Tuning a minibinder against a DUF2249 domain

The target is a DUF2249 domain-containing protein from Pseudomonadota: MTTSSESDLYTTHVFDARGIARRFRHSAIFGALGALQAGEAMRFVNDHDPLPLLDQLRERFGKHIDIRYLQREPGNYVIDFVIV

The starting design is a 94-residue helical minibinder: QSLLEEFLDALKEAASSENAEIIIQRWNSLIKRFSKIAEEAAEQGGDEEAKDLKSFVKIAAQYLRMASRGNAIKRVKALIKIVEIAISGDEEDD

Predicted structure:
């Protein structure tokens, strides 16, 4: 399902990492991101704050990714990784 | 042949077509088939491979929802790479 935010217009694709074994999450997330184009975002859902992942995203994408927290609650983090 | 190798073979069969609608159809079918296999293996006291298959079926289902005619082959190839890494023993934690 895709959605647009009020602040910016972009197409979202939900990726829920909860229930995926942690050892596969990194590869699955980057594989999904690699298929997105500018103007698209992954709406990432996770059970914990993914700080190491965010560092890796900034390192790999630099200025071409915009990271936007939508929800910061234990067990239910929701973060948009917007490809720009 | 292991469950993950069977899953990988099914992904490669889906990816063998140049027709995106056929890729998506085969992908849909393999998700249904392997979701049932994973559930049955878990009911029989599932091992680590059954748990891994369950994770990959979840990944595959989410990738399929992101798929379109324009990107189906790219997404199935990305999933193939993920499964190949898991079979080779190269794993990452988040």
């Amino acid at each position: 399902m895709t959605t647009s935010s009020e602040s910016d217009l972009y197409t979202t694709h939900v990726f829920d990492a909860r229930g995926i074994a942690r050892r596969f999450r990194h590869s699955a997330i980057f594989g999904a991101l690699g298929a997105l184009q500018a103007g698209e975002a992954m709406r990432f859902v996770n059970d914990h704050d993914p700080l190491p992942l965010l560092d890796q995203l900034r390192e790999r994408f630099g200025k071409h990714i915009d990271i936007r927290y939508l929800q910061r609650e234990p067990g239910n983090y929701v973060i948009d990784f917007v490809i720009v | 042949q292991s469950l993950l190798e069977e899953f990988l073979d099914a992904l490669k069969e889906a990816a063998s077509s140049e027709n995106a609608e056929i890729i998506i159809q085969r992908w849909n079918s393999l998700i249904k088939r392997f979701s049932k296999i994973a559930e049955e293996a878990a009911e029989q006291g599932g091992d680590e491979e059954a748990k891994d298959l369950k994770s990959f079926v979840k990944i595959a289902a989410q990738y399929l929802r992101m798929a379109s005619r324009g990107n189906a082959i790219k997404r199935v190839k990305a999933l193939i790479k993920i499964v190949e890494i898991a079979i080779s023993g190269d794993e990452e934690d988040d």

The binder meets the target mainly through its third and fourth helices. On helix 3, Glu48 and Asp52 form salt bridges with the target's Arg23, while Ser55, Phe56 and Ile59 cover a patch made of the target's Ile20, Phe24 and Ala28. The binder's Gln62, Tyr63 and Met66 continue toward the target strand that carries His13, Phe15 and Asp16. Helix 4 lies along a target helix, from Phe24 to Ala35.

All structures and binding changes here are computed from modelled interfaces, and none is measured. Each trial makes one substitution in the parent, meaning the best design so far.

Problem: The binder's Tyr63, on helix 3, packs against the target's Phe15, Gly31 and Ala32 and hydrogen bonds to the backbone of Ala28 and Ala32. What does Y63E do?

Solution: It is predicted to be severely damaging. Glu63 touches only Ala32, and the hydrogen bonds are gone. A charged group is probably a poor substitute for a ring on this largely nonpolar surface.

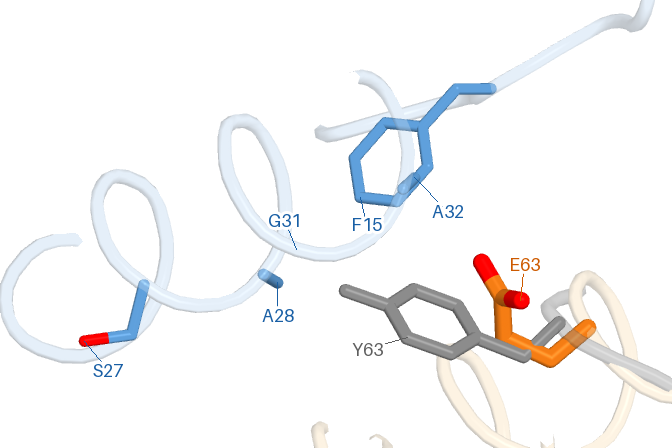
Y63E near the target's Phe15, Ala28, Gly31 and Ala32, with the old side chain gray, the new one orange and target residues blue. Throughout, dashed lines are the polar contacts of just the one model drawn; the description keeps to bonds found in a majority of the models.

Problem: How does Y63Q, which puts a neutral amide in place of the same tyrosine, fare?

Solution: This is expected to hurt badly. Gln63 also keeps only the Ala32 contact, so charge alone seems not to explain the glutamate result.

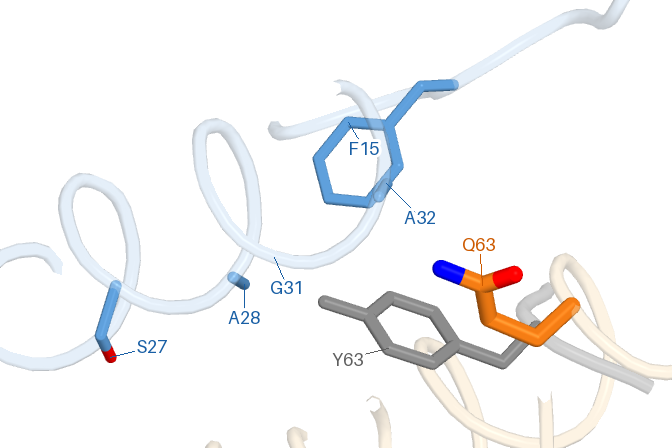
Y63Q with the target's Phe15, Ala28, Gly31 and Ala32.

Problem: Y63L offers those target residues a nonpolar side chain instead of the tyrosine. What follows?

Solution: Leucine is predicted to destabilize the complex, though less than the polar replacements. It too reaches only Ala32. Its hydrocarbon probably suits the surface better, but it cannot hydrogen bond to the target's backbone.

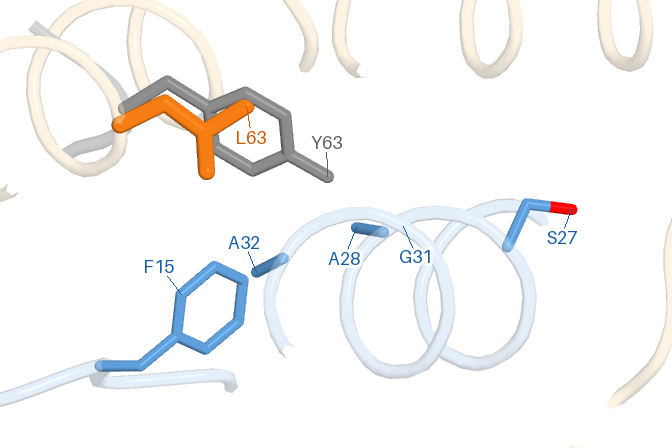
Y63L beside the target's Phe15, Ala28, Gly31 and Ala32.

Problem: What happens when Y63T puts a short, branched side chain bearing a hydroxyl at the tyrosine's site?

Solution: The change is predicted to destabilize the complex greatly. Thr63 makes no lasting contact with the target, likely because it is too short to carry its hydroxyl across the gap.

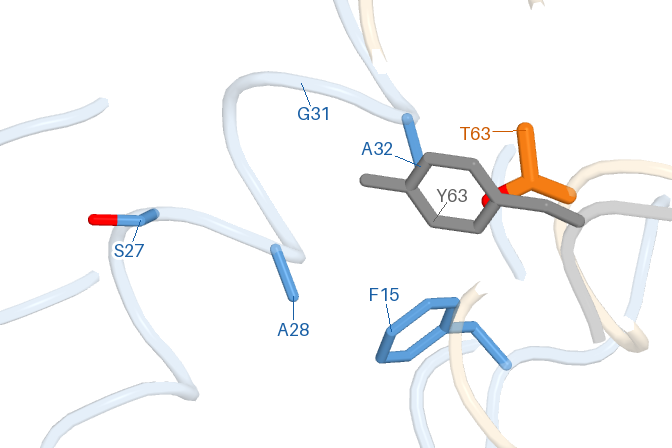
Y63T and the target's Phe15, Ala28, Gly31 and Ala32.

Problem: On the binder's helix 4, Ile82 rests against the target's Ser27. What is the effect of I82Y?

Solution: It is expected to hurt, and the parent stays. Tyr82 touches Gly31 as well as Ser27, but the binder's Lys74 loses the target's Ala35. The ring may be too bulky for the space between the helices.

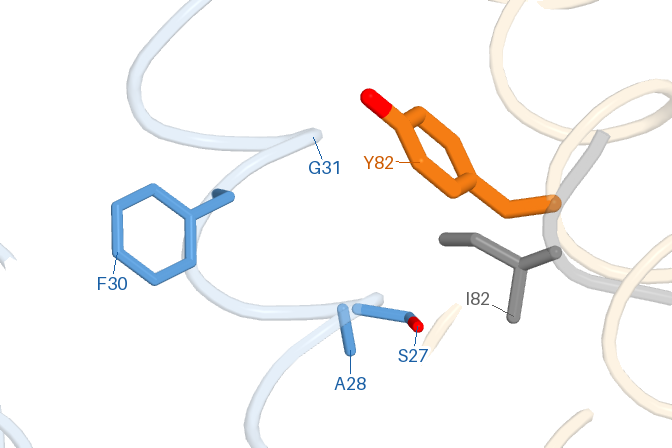
I82Y with the target's Ser27, Ala28, Phe30 and Gly31.

Problem: Asp94, the binder's C-terminal residue, only grazes the target's Arg22 and Arg25. How does D94S compare?

Solution: The substitution is predicted to be tolerated, without a gain, so it is not kept. Ser94 has no persistent contact, and the aspartate probably contributed little from this loose tail.

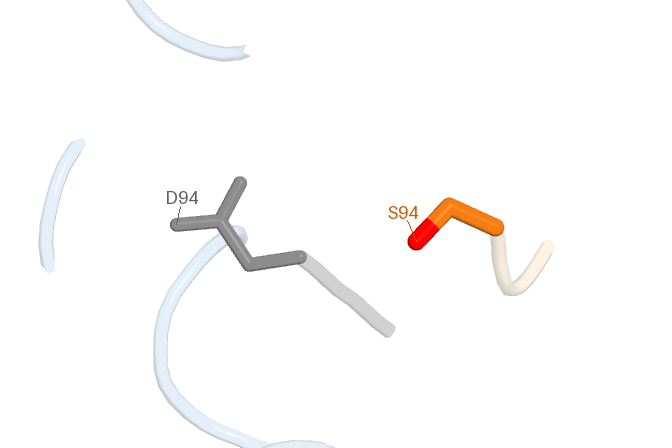
D94S, with the old binder overlaid on the new pose and no target residue near enough to draw.

Problem: I82V shortens the binder's isoleucine, which lies against the target's Ser27, by one carbon. What comes of it?

Solution: This is predicted to be advantageous, and the variant becomes the parent. Val82 packs against both Ser27 and Ala28, while the binder's Met66 gains the target's Phe15. Taken with the tyrosine result, this suggests that a compact side chain lets the helices sit together more comfortably.

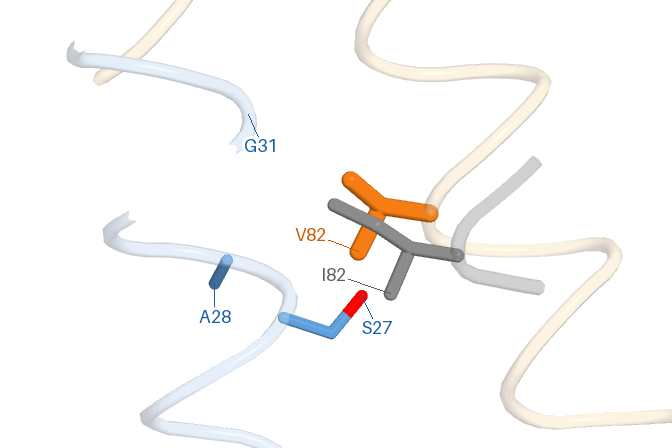
I82V next to the target's Ser27, Ala28 and Gly31.

Problem: In this parent, Tyr63 packs against the target's Phe15, Ala28, Gly31 and Ala32 and retains its backbone hydrogen bonds. What does Y63F, which removes just the hydroxyl, do?

Solution: It is predicted to be damaging. Phe63 stays on Gly31 and Ala32 but loses the hydrogen bonds and the other packing. Across all the replacements, the likely lesson is that this site needs both a ring to cover the surface and a hydroxyl to reach the backbone.

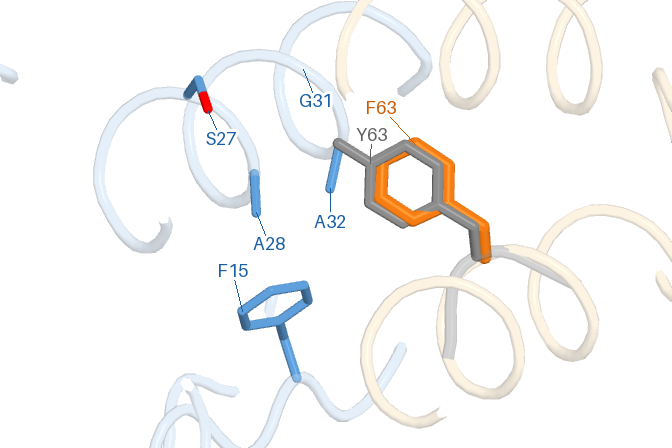
Y63F with the target's Phe15, Ala28, Gly31 and Ala32.

Problem: Gly89, in the binder's tail, has no regular contact with the target. What does G89Q bring?

Solution: It is expected to make little difference and is not adopted. Gln89 merely brushes the target's Arg23 and Phe24, probably too lightly to matter.

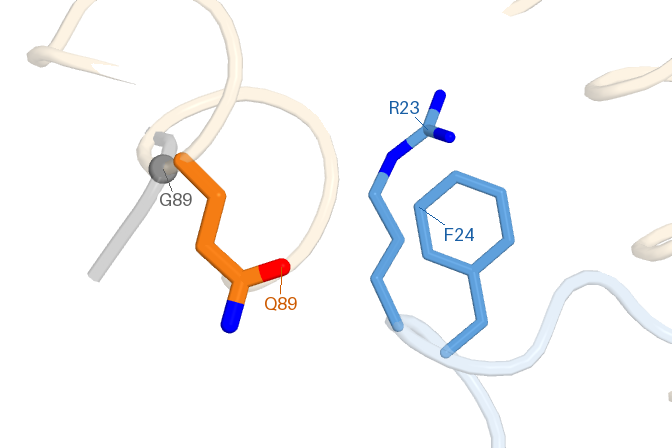
G89Q near the target's Arg23 and Phe24.

Problem: K36E reverses a charge on the binder's helix 2, where Lys36 does not engage the target. What is the result?

Solution: The reversal is predicted to be tolerated, leaving the parent in place. Glu36 also stays clear of the target, which presumably makes its charge unimportant.

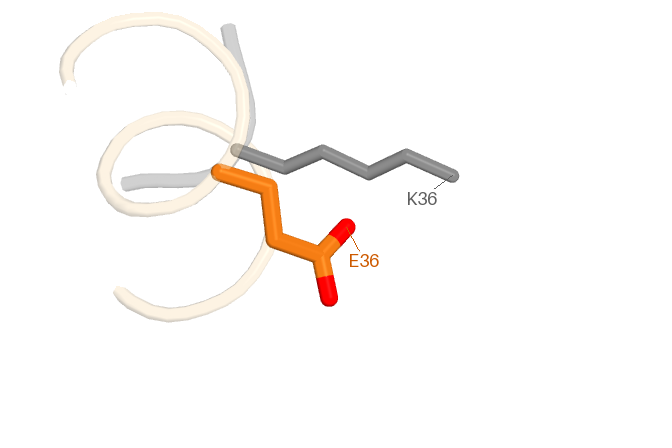
K36E, with no target residue close enough to show.

Problem: The binder's Ala86, on helix 4, sits against the target's Phe24. How does A86V fare?

Solution: Valine is expected to hurt. It still touches Phe24, but the salt bridge from the binder's Glu48 to the target's Arg23 disappears. The extra methyl groups may crowd a spot that alanine already fills.

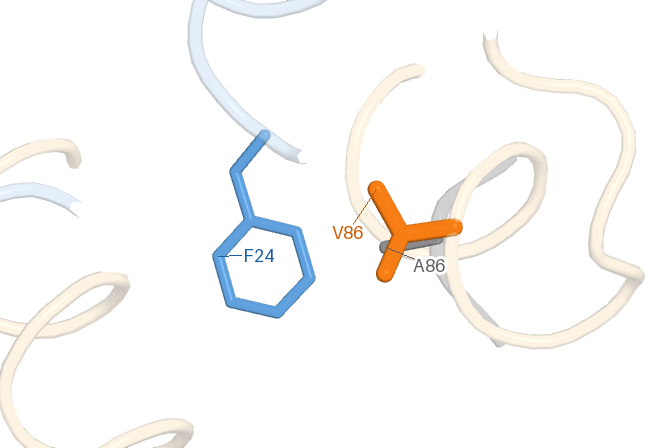
A86V beside the target's Phe24.

Problem: In the current parent, the tail residue Glu91 makes no consistent target contact. What does E91D change?

Solution: It is predicted to be neutral and is not carried forward. Asp91 packs against the target's Arg23 and Phe24 and hydrogen bonds to Ser27, while the binder's Glu48 loses its salt bridge. The gains and the loss may cancel, or neither may count for much.

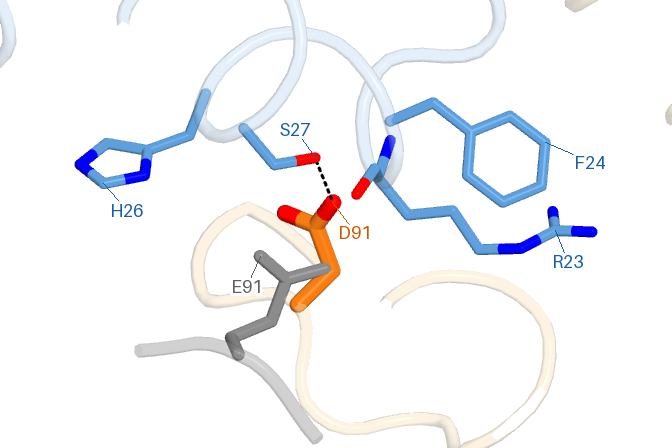
E91D with the target's Arg23, Phe24, His26 and Ser27.

Problem: Lys58, on the binder's helix 3, hydrogen bonds to the backbone of the target's Arg18 and packs against Ile20. What follows from K58Q?

Solution: The swap is predicted to be tolerated, with no reason to change the parent. Gln58 rests on Gly19 instead, suggesting that this target loop accepts more than one long polar neighbor.

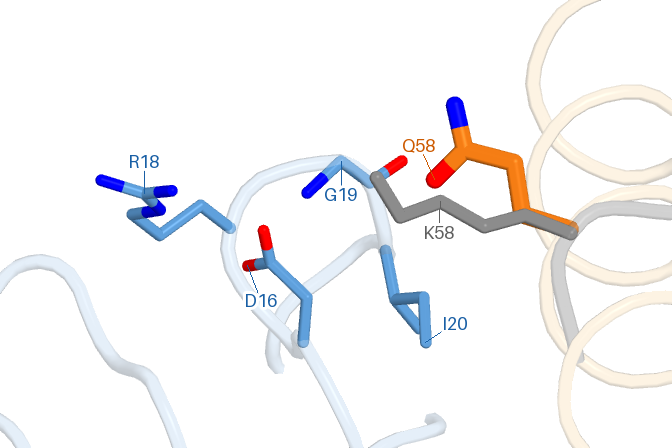
K58Q by the target's Asp16, Arg18, Gly19 and Ile20.

Problem: Arg69, further along the binder's helix 3, has no stable target contact. How does R69K compare?

Solution: It is expected neither to help nor to hurt, so arginine remains. Lys69 keeps the positive charge and likewise stays off the target.

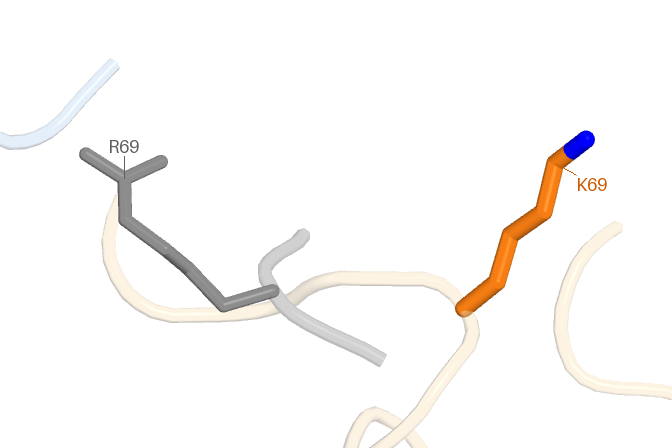
R69K, with the old binder superposed on the new pose and no target residue in drawing range.

Problem: E92K reverses the charge of a binder tail residue that has no settled contact in this parent. What happens?

Solution: Lysine is predicted to be tolerated but brings no benefit and is dropped. It only skims the target's Arg23, and a flexible tail can probably keep the like charges apart.

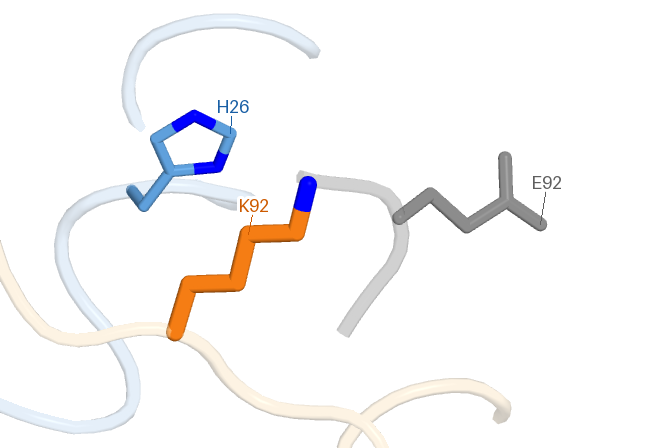
E92K near the target's His26, with the old binder overlaid on the new pose.

Problem: The binder's Ser55, on helix 3, packs against the target's Ile20 and Phe24 and hydrogen bonds to the backbone of Ala21. What does S55R do?

Solution: This is predicted to be highly damaging. Arg55 hydrogen bonds to the Gly19 backbone and touches Ala21 and Phe24, but it brings positive charge close to the target's Arg23. The binder's Glu48 loses Arg23, and Asp52 loses Phe24. Bulk and repulsion probably both disturb this snug site.

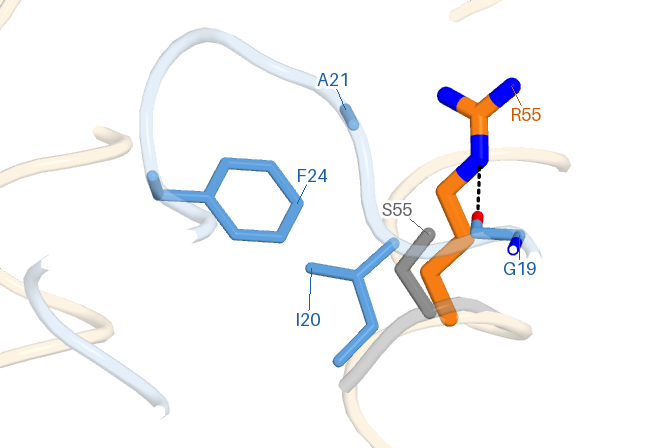
S55R with the target's Gly19, Ile20, Ala21 and Phe24.

Problem: Gln62, on the binder's helix 3, packs against the target's Phe15 and Asp16 and hydrogen bonds to the Asp16 backbone. What is the effect of Q62M?

Solution: Methionine is predicted to stabilize the complex, and this variant becomes the parent. Met62 keeps the packing without the hydrogen bond. The binder's Lys58 now bonds to that backbone and forms a salt bridge with Asp16, and Arg69 reaches the backbone of the target's Thr12. Although Tyr63 and Met66 lose touch with Phe15, a flexible nonpolar chain probably suits that ring better than an amide does.

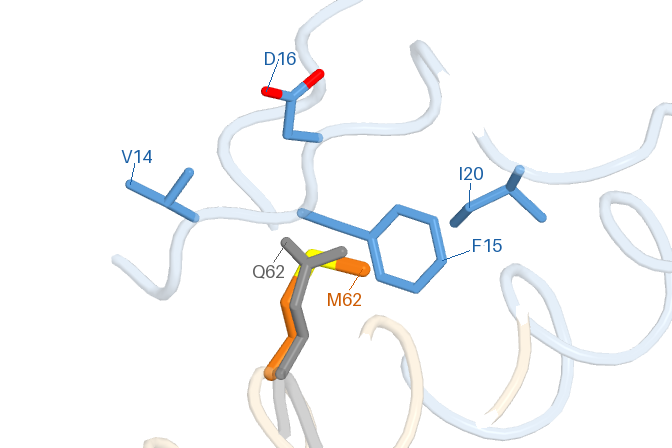
Q62M beside the target's Val14, Phe15, Asp16 and Ile20.

Problem: A86E puts an acid where the binder's alanine meets the target's Phe24. What comes of it?

Solution: It is expected to hurt. Glu86 keeps Phe24 and adds a hydrogen bond to the target's Ser27, but the binder's Ile85 leaves Ser27, and Arg69 leaves Thr12 and His13. As with valine, the larger side chain probably lacks room.

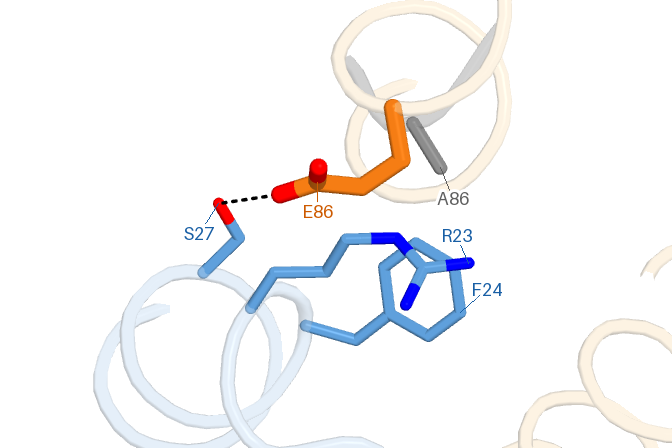
A86E with the target's Arg23, Phe24 and Ser27.

Problem: The binder's Met66, on helix 3, spans the target's His13 and Ala32. How does M66Q fare?

Solution: Glutamine is predicted to destabilize the complex. Gln66 holds only His13, and the binder's Arg75 loses its hydrogen bond to the target's Ala35 backbone. An amide is likely a poorer partner than methionine for the Ala32 methyl group.

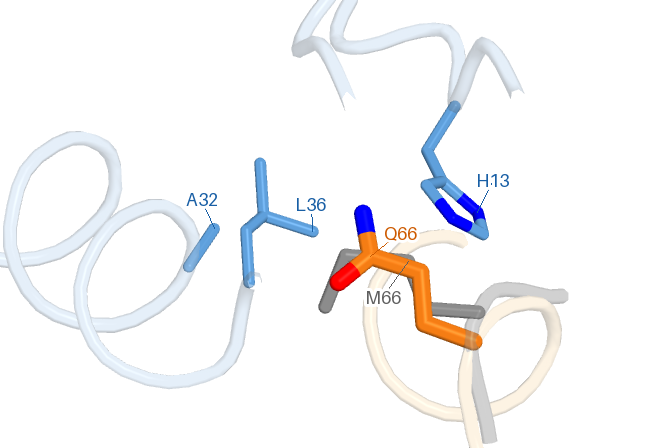
M66Q near the target's His13, Ala32 and Leu36.

The best design overall carries I82V and Q62M: QSLLEEFLDALKEAASSENAEIIIQRWNSLIKRFSKIAEEAAEQGGDEEAKDLKSFVKIAAMYLRMASRGNAIKRVKALIKVVEIAISGDEEDD

It is predicted to bind far better than the starting design, and its interface is modelled with confidence.

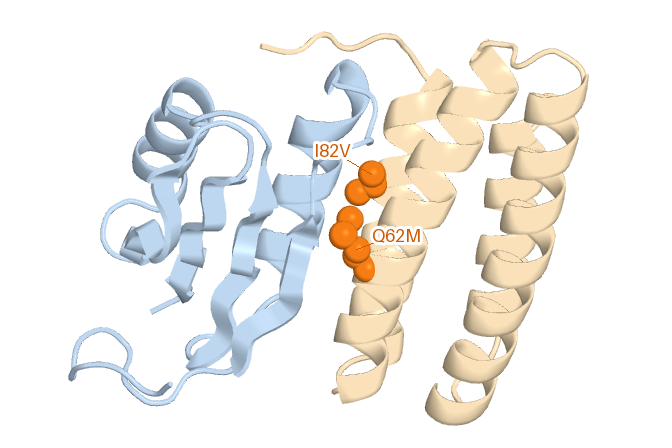
The final complex, with the target pale blue, the binder pale orange and the side chains that differ from the start as orange spheres.

For this target, the predictions favor tyrosine at binder position 63, with its ring on the target's Gly31 and Ala32 and its hydroxyl available to the backbone. They favor methionine over glutamine at 62 and 66, facing the target's Phe15 and Ala32 respectively. Close approaches suit small side chains: serine at 55, valine at 82 and alanine at 86.

The final model also has the binder's Phe56 and Ile59 covering the patch around the target's Phe24 and Ile20. Complementary charges line the rim, pairing the binder's Glu48 and Asp52 with Arg23, Lys58 with Asp16, and Arg75 with Glu40, though these pairs are not individually shown to be essential. The tail and position 36 appear permissive. The predictions argue against replacing Tyr63, adding bulk at 82 or 86, making 66 polar, or placing a large positive side chain at 55 beside the target's Arg23.